# An antibody Fv against a Roadblock/LAMTOR2 domain protein

The target is a Roadblock/LAMTOR2 domain-containing protein from Methanomicrobiales.

Target sequence: MLKQILNKFLILHDVQAAIVIQENGEIIQSMKSGIMIKEELQEVIATIMLDSKKTAAQFGNASLSMVFVEFSDHFLILGPVMEEFYLVVIAKNTANIGQITYEMKKNQDAIVSLL

Starting Fv, numbered sequentially along each chain: VH: QVQLQESGAELVRPGASVKLSCKASGYDIAGYEVNWVKQRPGQGLEWIGNIFALWGTTNYNQKFKDKATLTVDKSSNTAYIQLSSPTSEDSAVYYCTRNYRKIQYWGQGTTLTVSA VL: DIQLTQSPALMSASPGEKVTMTCSASSSDVILYWYQQKPRSSPKPWIYLASNLVSGVPARFSGSGSGTSYSLTISSMEAEDAATYYCQQLLERPHTFGGGTKLELK

Every structure and binding outcome here comes from computational prediction, and none has been measured.

## The CDR3 loops and their neighbors

Predicted binding after the first mutation, light-chain His95Val, is about the same. The histidine lies against target Asp109 and hydrogen bonds to it, while valine makes no lasting contact. Heavy-chain Thr57 and Asn99 pick up contacts with the target's helix, which may offset the loss. The starting Fv remains the working design.

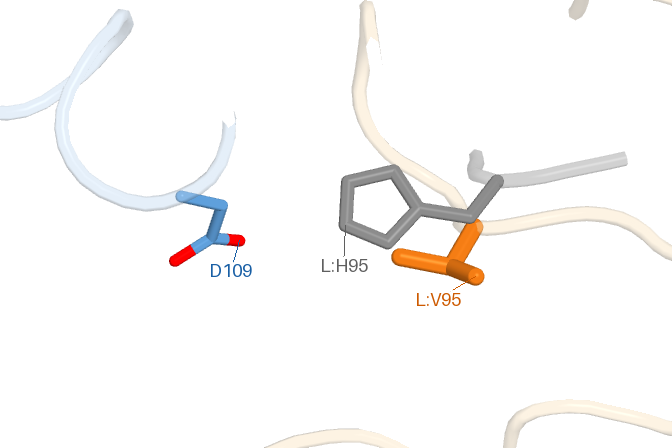
Light-chain His95Val near target Asp109, with the old side chain gray, the new one orange and target residues blue. In every panel, a dashed line is a polar contact in that particular model; the text counts only contacts that most of the models share.

The thing to know about heavy-chain Arg101Tyr is that it greatly weakens the predicted interaction. The arginine rests against target Phe85, and with tyrosine the Fv cannot be placed reliably. A rigid ring may be a poor substitute for a flexible, charged side chain here, so Arg101 stays.

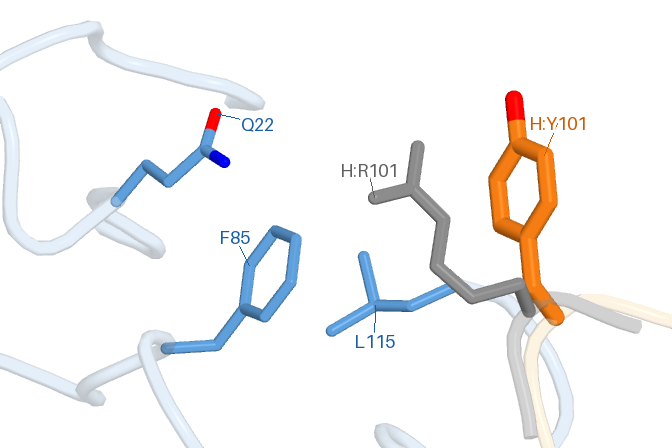
Heavy-chain Arg101Tyr with target Gln22, Phe85 and Leu115.

Bottom line on heavy-chain Phe52Ile with light-chain Leu91Gly: much poorer predicted binding, with no dependable model of the complex. In the working design, Phe52 leans on target Gln108, and Leu91 only grazes target Ile5, Lys8 and Ala110. Both mutations remove hydrophobic surface, but either could be responsible, and neither is kept.

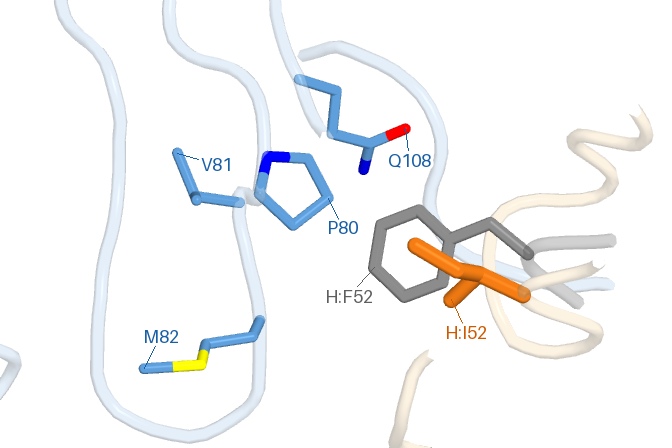
Heavy-chain Phe52Ile with target Pro80, Val81, Met82 and Gln108.

In terms of predicted binding, light-chain Ile31Tyr with Leu91Gln is a long step backward from the working design. Ile31 sits in a nonpolar patch formed by target Met1, Ala110 and Leu114. Tyrosine may be too bulky for it, though glutamine also brings a polar group to the interface's edge. The variant's placement is too uncertain to separate these explanations.

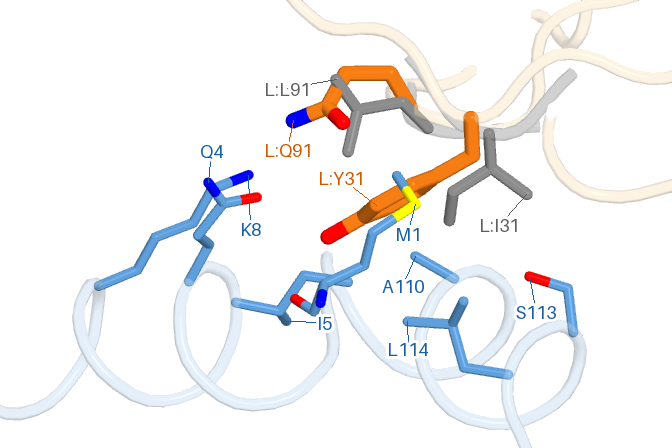
Light-chain Ile31Tyr and Leu91Gln, overlaid on the earlier pose, with target Met1, Ile5, Lys8, Ala110 and Leu114.

After heavy-chain Leu54Ile and light-chain Ile31Lys, the Fv is predicted to hold the target far more loosely, and no clear binding mode emerges. Leu54 covers target Pro80 and Met82, where isoleucine would branch closer to the backbone. Lysine would bring a charge into Ile31's nonpolar patch. Either could hurt, and both are dropped.

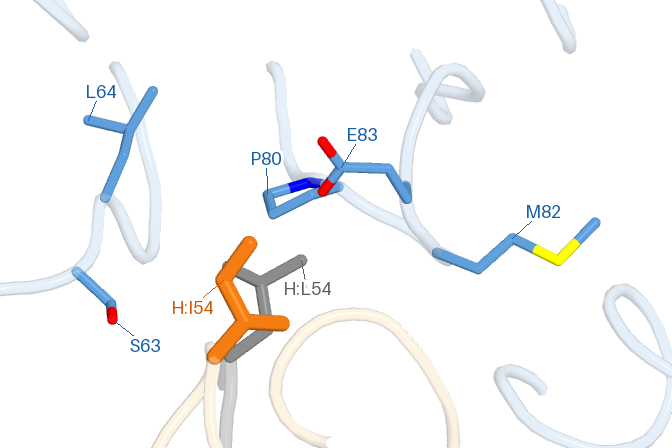
Heavy-chain Leu54Ile, overlaid on the earlier pose, with target Ser63, Leu64, Pro80 and Met82.

Binding after light-chain Arg93Lys is predicted to be stronger. The arginine forms a salt bridge with target Asp109, touches target Lys106 and hydrogen bonds to the backbone of target Lys105. Lysine keeps the salt bridge, lies against Asp109 and bonds to the Lys106 backbone instead. Across the interface, heavy-chain Phe52 gains contact with target Pro80, and heavy-chain Leu54 leaves target Met82 and bonds through its backbone to target Ser65. The smaller cation seems to seat better on this helix, and Lys93 joins the working design.

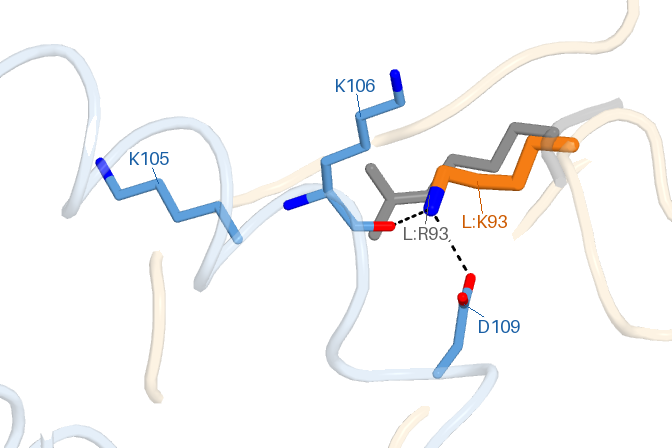
Light-chain Arg93Lys with target Lys105, Lys106 and Asp109.

The thing to know about heavy-chain Gly31Glu, Phe52Met and Leu54Lys together is that they sharply weaken the predicted interaction, leaving no trustworthy complex. Gly31 makes a backbone-to-backbone hydrogen bond with target Glu83, so glutamate could introduce repulsion. Methionine gives up a ring that spans target Pro80, Val81, Met82 and Gln108, and lysine puts a charge near Pro80. The blame cannot be divided, and none is retained.

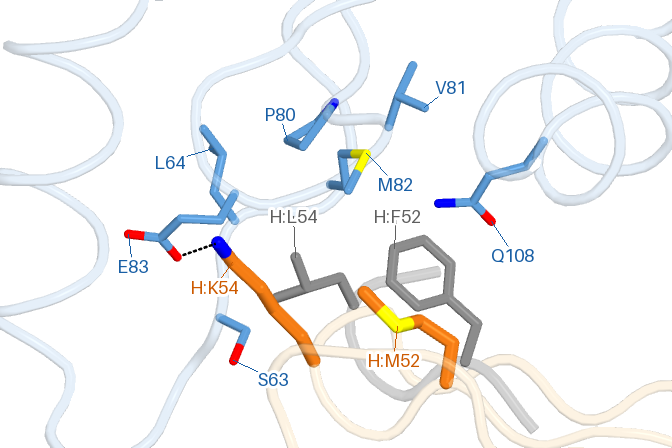
Heavy-chain Leu54Lys and Phe52Met with target Ser63, Pro80, Val81, Met82 and Gln108.

Bottom line on light-chain Asp29Asn with Leu90Pro: far poorer predicted binding. Asp29 has no persistent target contact, whereas Leu90 rests against target Ser113. Proline could distort CDR-L3, the loop that also presents Lys93 and His95, but this variant has no reliable pose in which to check that. Both are set aside.

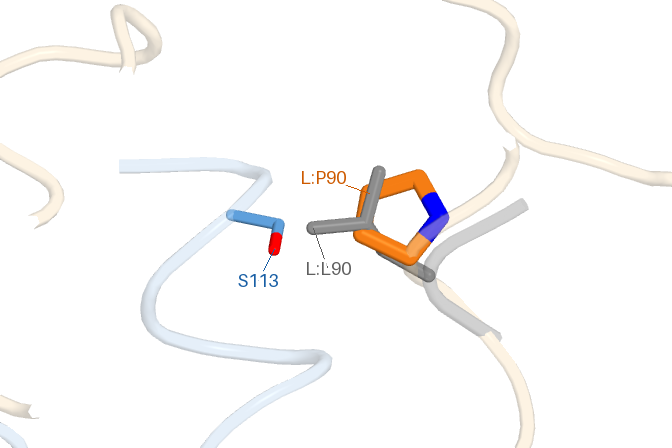
Light-chain Leu90Pro with target Ser113.

## Heavy-chain CDR1 and CDR2

In terms of predicted binding, heavy-chain Gly31Lys, Tyr32His and Glu33Phe together are a large improvement over the working design. Lys31 keeps the backbone hydrogen bond to target Glu83 and also nestles against that residue. His32 gives up tyrosine's contact with target Met82 but adds a hydrogen bond to Glu83.

At position 33, the glutamate sits uncomfortably close to the like charge of target Asp109. Phenylalanine removes that charge and spreads over target Gln108, Asp109 and Val112. Meanwhile, heavy-chain Leu54 shifts onto target Ser63 and Ser65, and the backbone of heavy-chain Trp55 gains a hydrogen bond to target Lys105. Better charge matching and packing plausibly explain the gain, though no single mutation can claim it. All three go forward.

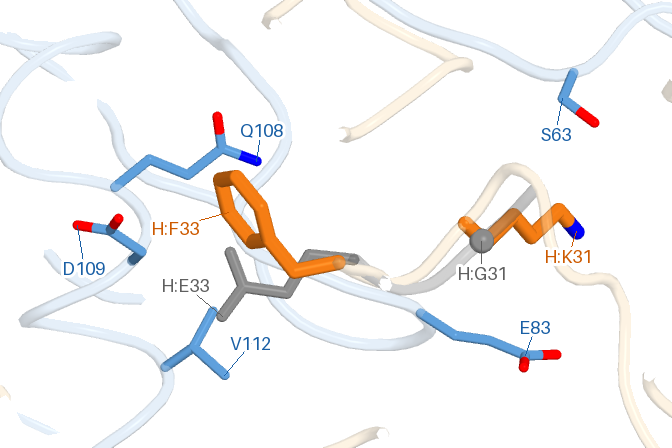
Heavy-chain Glu33Phe and Gly31Lys with target Ser63, Glu83, Gln108, Asp109 and Val112.

After heavy-chain Lys31Gly, His32Tyr and Leu54Pro, the modelled grip is much looser than the working design's. The reversions remove Lys31's packing and His32's hydrogen bond at target Glu83. Proline keeps touching target Ser63 and bonds through its backbone to Ser65, but loses leucine's packing against Leu64 and Ser65. Heavy-chain Arg101 also loses a salt bridge to target Glu84. Phe33 evidently cannot rescue this combination, which is discarded.

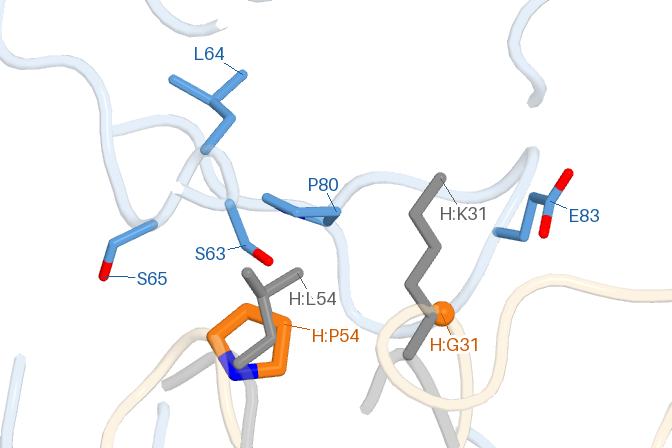
Heavy-chain Leu54Pro and Lys31Gly with target Ser63, Leu64, Ser65, Pro80 and Glu83.

Binding after heavy-chain Leu54Tyr alone is predicted to be much weaker. Leucine lies along target Ser63, Leu64 and Ser65, while tyrosine keeps Ser63 and reaches to Pro80. Neighboring heavy-chain Trp55 makes new hydrogen bonds to target Ser65 but loses its bond to target Lys105, and heavy-chain Tyr100 leaves target Glu83. The ring seems to disturb how the surrounding loops sit, so Leu54 stays.

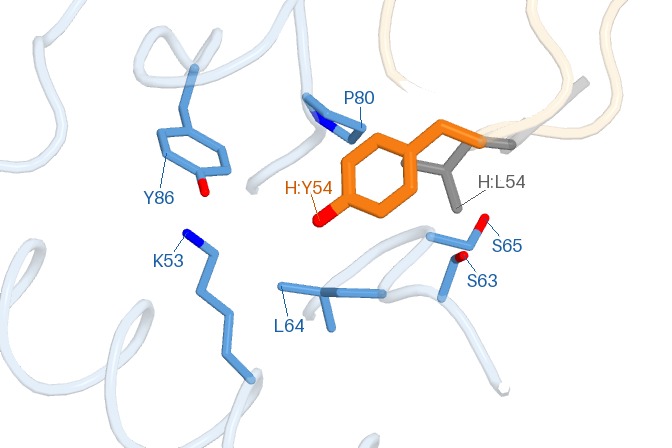
Heavy-chain Leu54Tyr with target Ser63, Leu64, Ser65 and Pro80.

The thing to know about heavy-chain Leu54Val with light-chain Tyr33Lys is that the pair greatly weakens the predicted interaction. The shorter valine reaches only Ser63 of the target loop. Lysine makes no lasting contact, forfeiting the tyrosine's hydrogen bond to the backbone of target Ser113. With contacts lost on both chains, neither mutation can be singled out, and both are dropped.

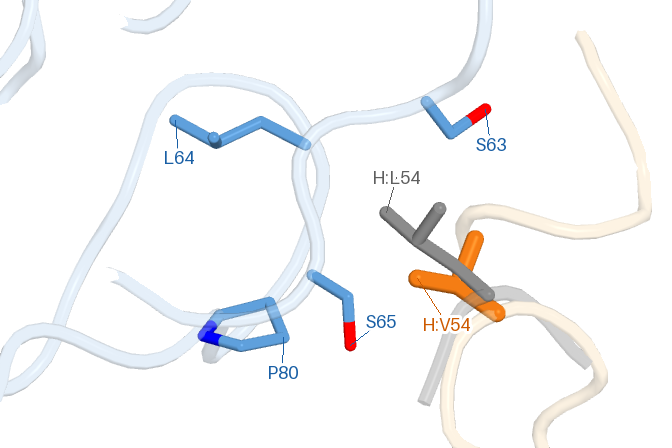
Heavy-chain Leu54Val with target Ser63, Leu64, Ser65 and Pro80.

Bottom line on heavy-chain His32Arg: much poorer predicted binding. Arginine might seem a natural partner for target Glu83, yet it loses histidine's hydrogen bond and packing there and merely brushes target Met82. Heavy-chain Tyr100 also comes away from both residues. The site appears to need a side chain that fits against Glu83, as the histidine and tyrosine rings do, and positive charge is not enough. His32 stays.

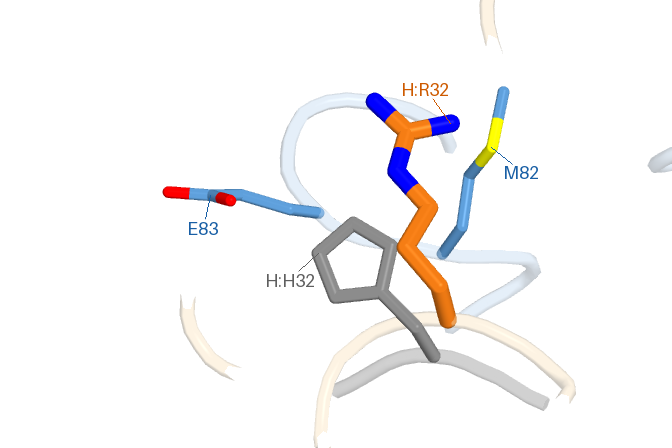
Heavy-chain His32Arg with target Met82 and Glu83.

## The target's C-terminal helix and nearby loops

In terms of predicted binding, heavy-chain Phe33Trp with light-chain Ile31Tyr falls far behind the working design. Phe33 already covers target Gln108, Asp109 and Val112, and Ile31 meets target Met1, Ala110 and Leu114. Enlarging both may crowd the helix, but the complex is too uncertain to show where. Neither is adopted.

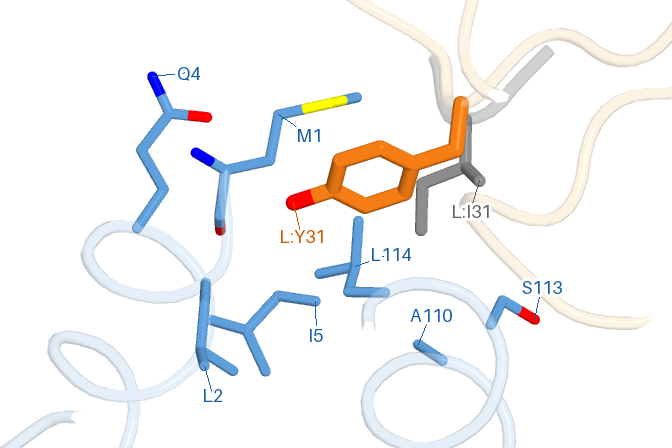
Light-chain Ile31Tyr, overlaid on the earlier pose, with target Met1, Ala110, Ser113 and Leu114.

After heavy-chain Tyr100Thr and light-chain Leu90Met, the Fv is expected to hold on far more loosely. Tyr100 lies against target Met82, Glu83 and Phe85, with hydrogen bonds to the Glu83 backbone and to Glu84. Threonine retains only the Met82 contact. Methionine touches target Ser113 just as leucine does, so the lost tyrosine is the likelier cause, though it is not tested alone. The working design is unchanged.

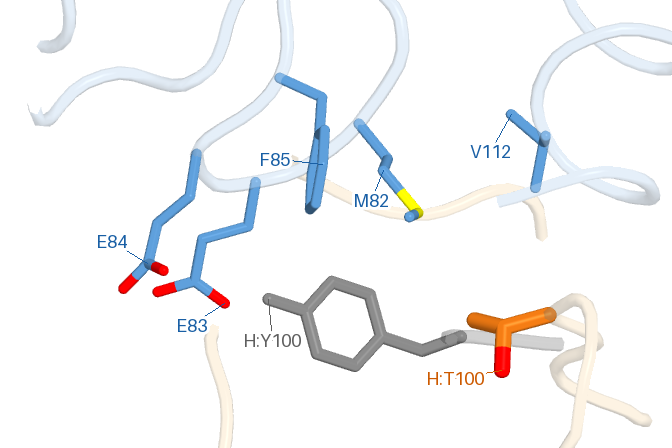
Heavy-chain Tyr100Thr with target Met82, Glu83, Glu84 and Phe85.

Binding after heavy-chain Ala30Thr and Asn99Leu is predicted to be stronger. Position 30 has no persistent target contact with either side chain. Asn99 only skims target Met82, Val112 and Ser113, whereas leucine settles against Val112 and Ser113. A nonpolar side chain should suit the exposed valine, which makes Leu99 the more obvious contributor, but an indirect effect of Thr30 cannot be excluded. Both enter the working design.

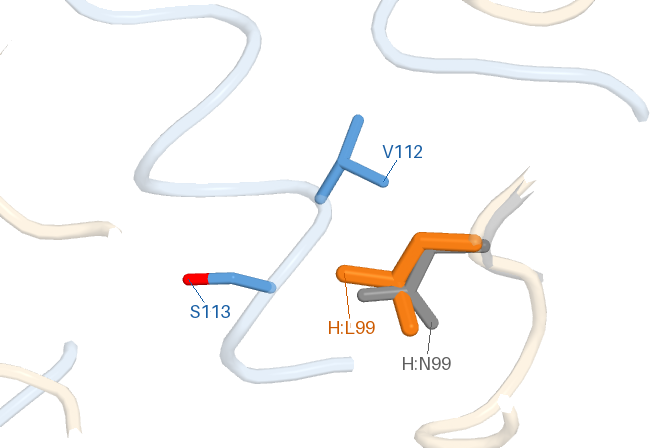
Heavy-chain Asn99Leu with target Val112 and Ser113.

The thing to know about heavy-chain Leu54Phe with light-chain Tyr33Leu is that it weakens the predicted interaction by a wide margin. Phenylalanine keeps leucine's contacts with target Ser63 and Ser65 and adds Leu64 and Pro80. However, heavy-chain Phe52 leaves target Val81, heavy-chain Trp55 loses its bond to target Lys105, and light-chain Leu33 cannot replace tyrosine's hydrogen bond to target Ser113. The added local contact apparently fails to cover these losses, and neither mutation is kept.

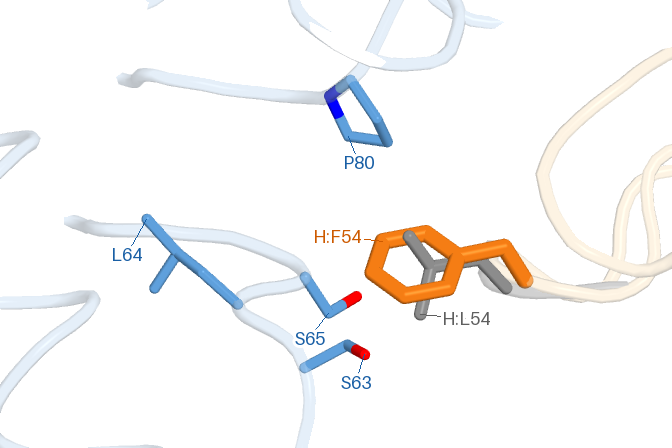
Heavy-chain Leu54Phe with target Ser63, Leu64, Ser65 and Pro80.

## What the target asks of a binder

The best design overall carries heavy-chain Ala30Thr, Gly31Lys, Tyr32His, Glu33Phe and Asn99Leu, plus light-chain Arg93Lys. Its interface is confidently modelled, and its predicted binding is far stronger than the starting Fv's.

Final Fv: VH: QVQLQESGAELVRPGASVKLSCKASGYDITKHFVNWVKQRPGQGLEWIGNIFALWGTTNYNQKFKDKATLTVDKSSNTAYIQLSSPTSEDSAVYYCTRLYRKIQYWGQGTTLTVSA VL: DIQLTQSPALMSASPGEKVTMTCSASSSDVILYWYQQKPRSSPKPWIYLASNLVSGVPARFSGSGSGTSYSLTISSMEAEDAATYYCQQLLEKPHTFGGGTKLELK

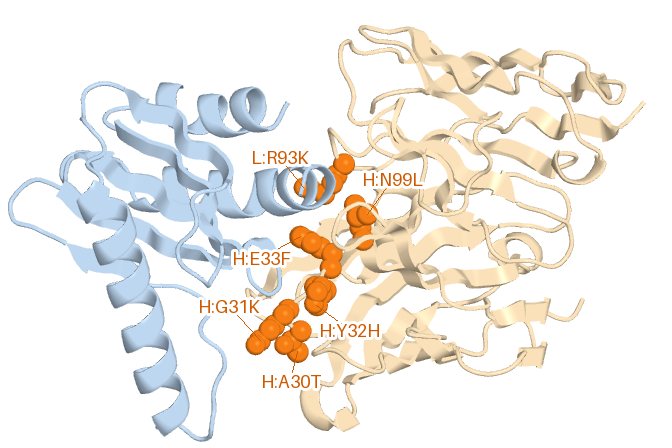
The final complex, with the target pale blue, the Fv pale orange and side chains that differ from the start as orange spheres.

Along the target's C-terminal helix, the predictions favor nonpolar cover and polar partners for Asp109. Heavy-chain Phe33 and Leu99 cover target Val112, while light-chain Lys93 supplies the salt bridge to Asp109, doing better than arginine. Heavy-chain Asn50 and light-chain His95 also hydrogen bond to that aspartate, although the histidine appears replaceable. Further along, the favored design keeps a compact hydrophobe at light-chain 31 against target Leu114, and tyrosine at light-chain 33 to bond with the Ser113 backbone.

Around target Glu83, the predictions favor heavy-chain Lys31 and a well-fitted hydrogen-bonding ring, His32. The target's strand from Gly79 to Met82 takes aromatic side chains, heavy-chain Phe52, Trp55 and Tyr100, with heavy-chain Arg101 against target Phe85. Leucine remains the choice at heavy-chain 54, beside target Ser63 and Ser65, since every variant replacing it fares much worse, although only tyrosine is tested alone.

The clearest things to avoid are heavy-chain Arg32, Tyr54 and Tyr101, each predicted to be very costly by itself. With less certainty, because the evidence comes from combined mutations, the predictions also argue against acidic side chains facing target Asp109 or Glu83, bulky or charged residues at light-chain 31, and trimming away the aromatic rings that already meet the target.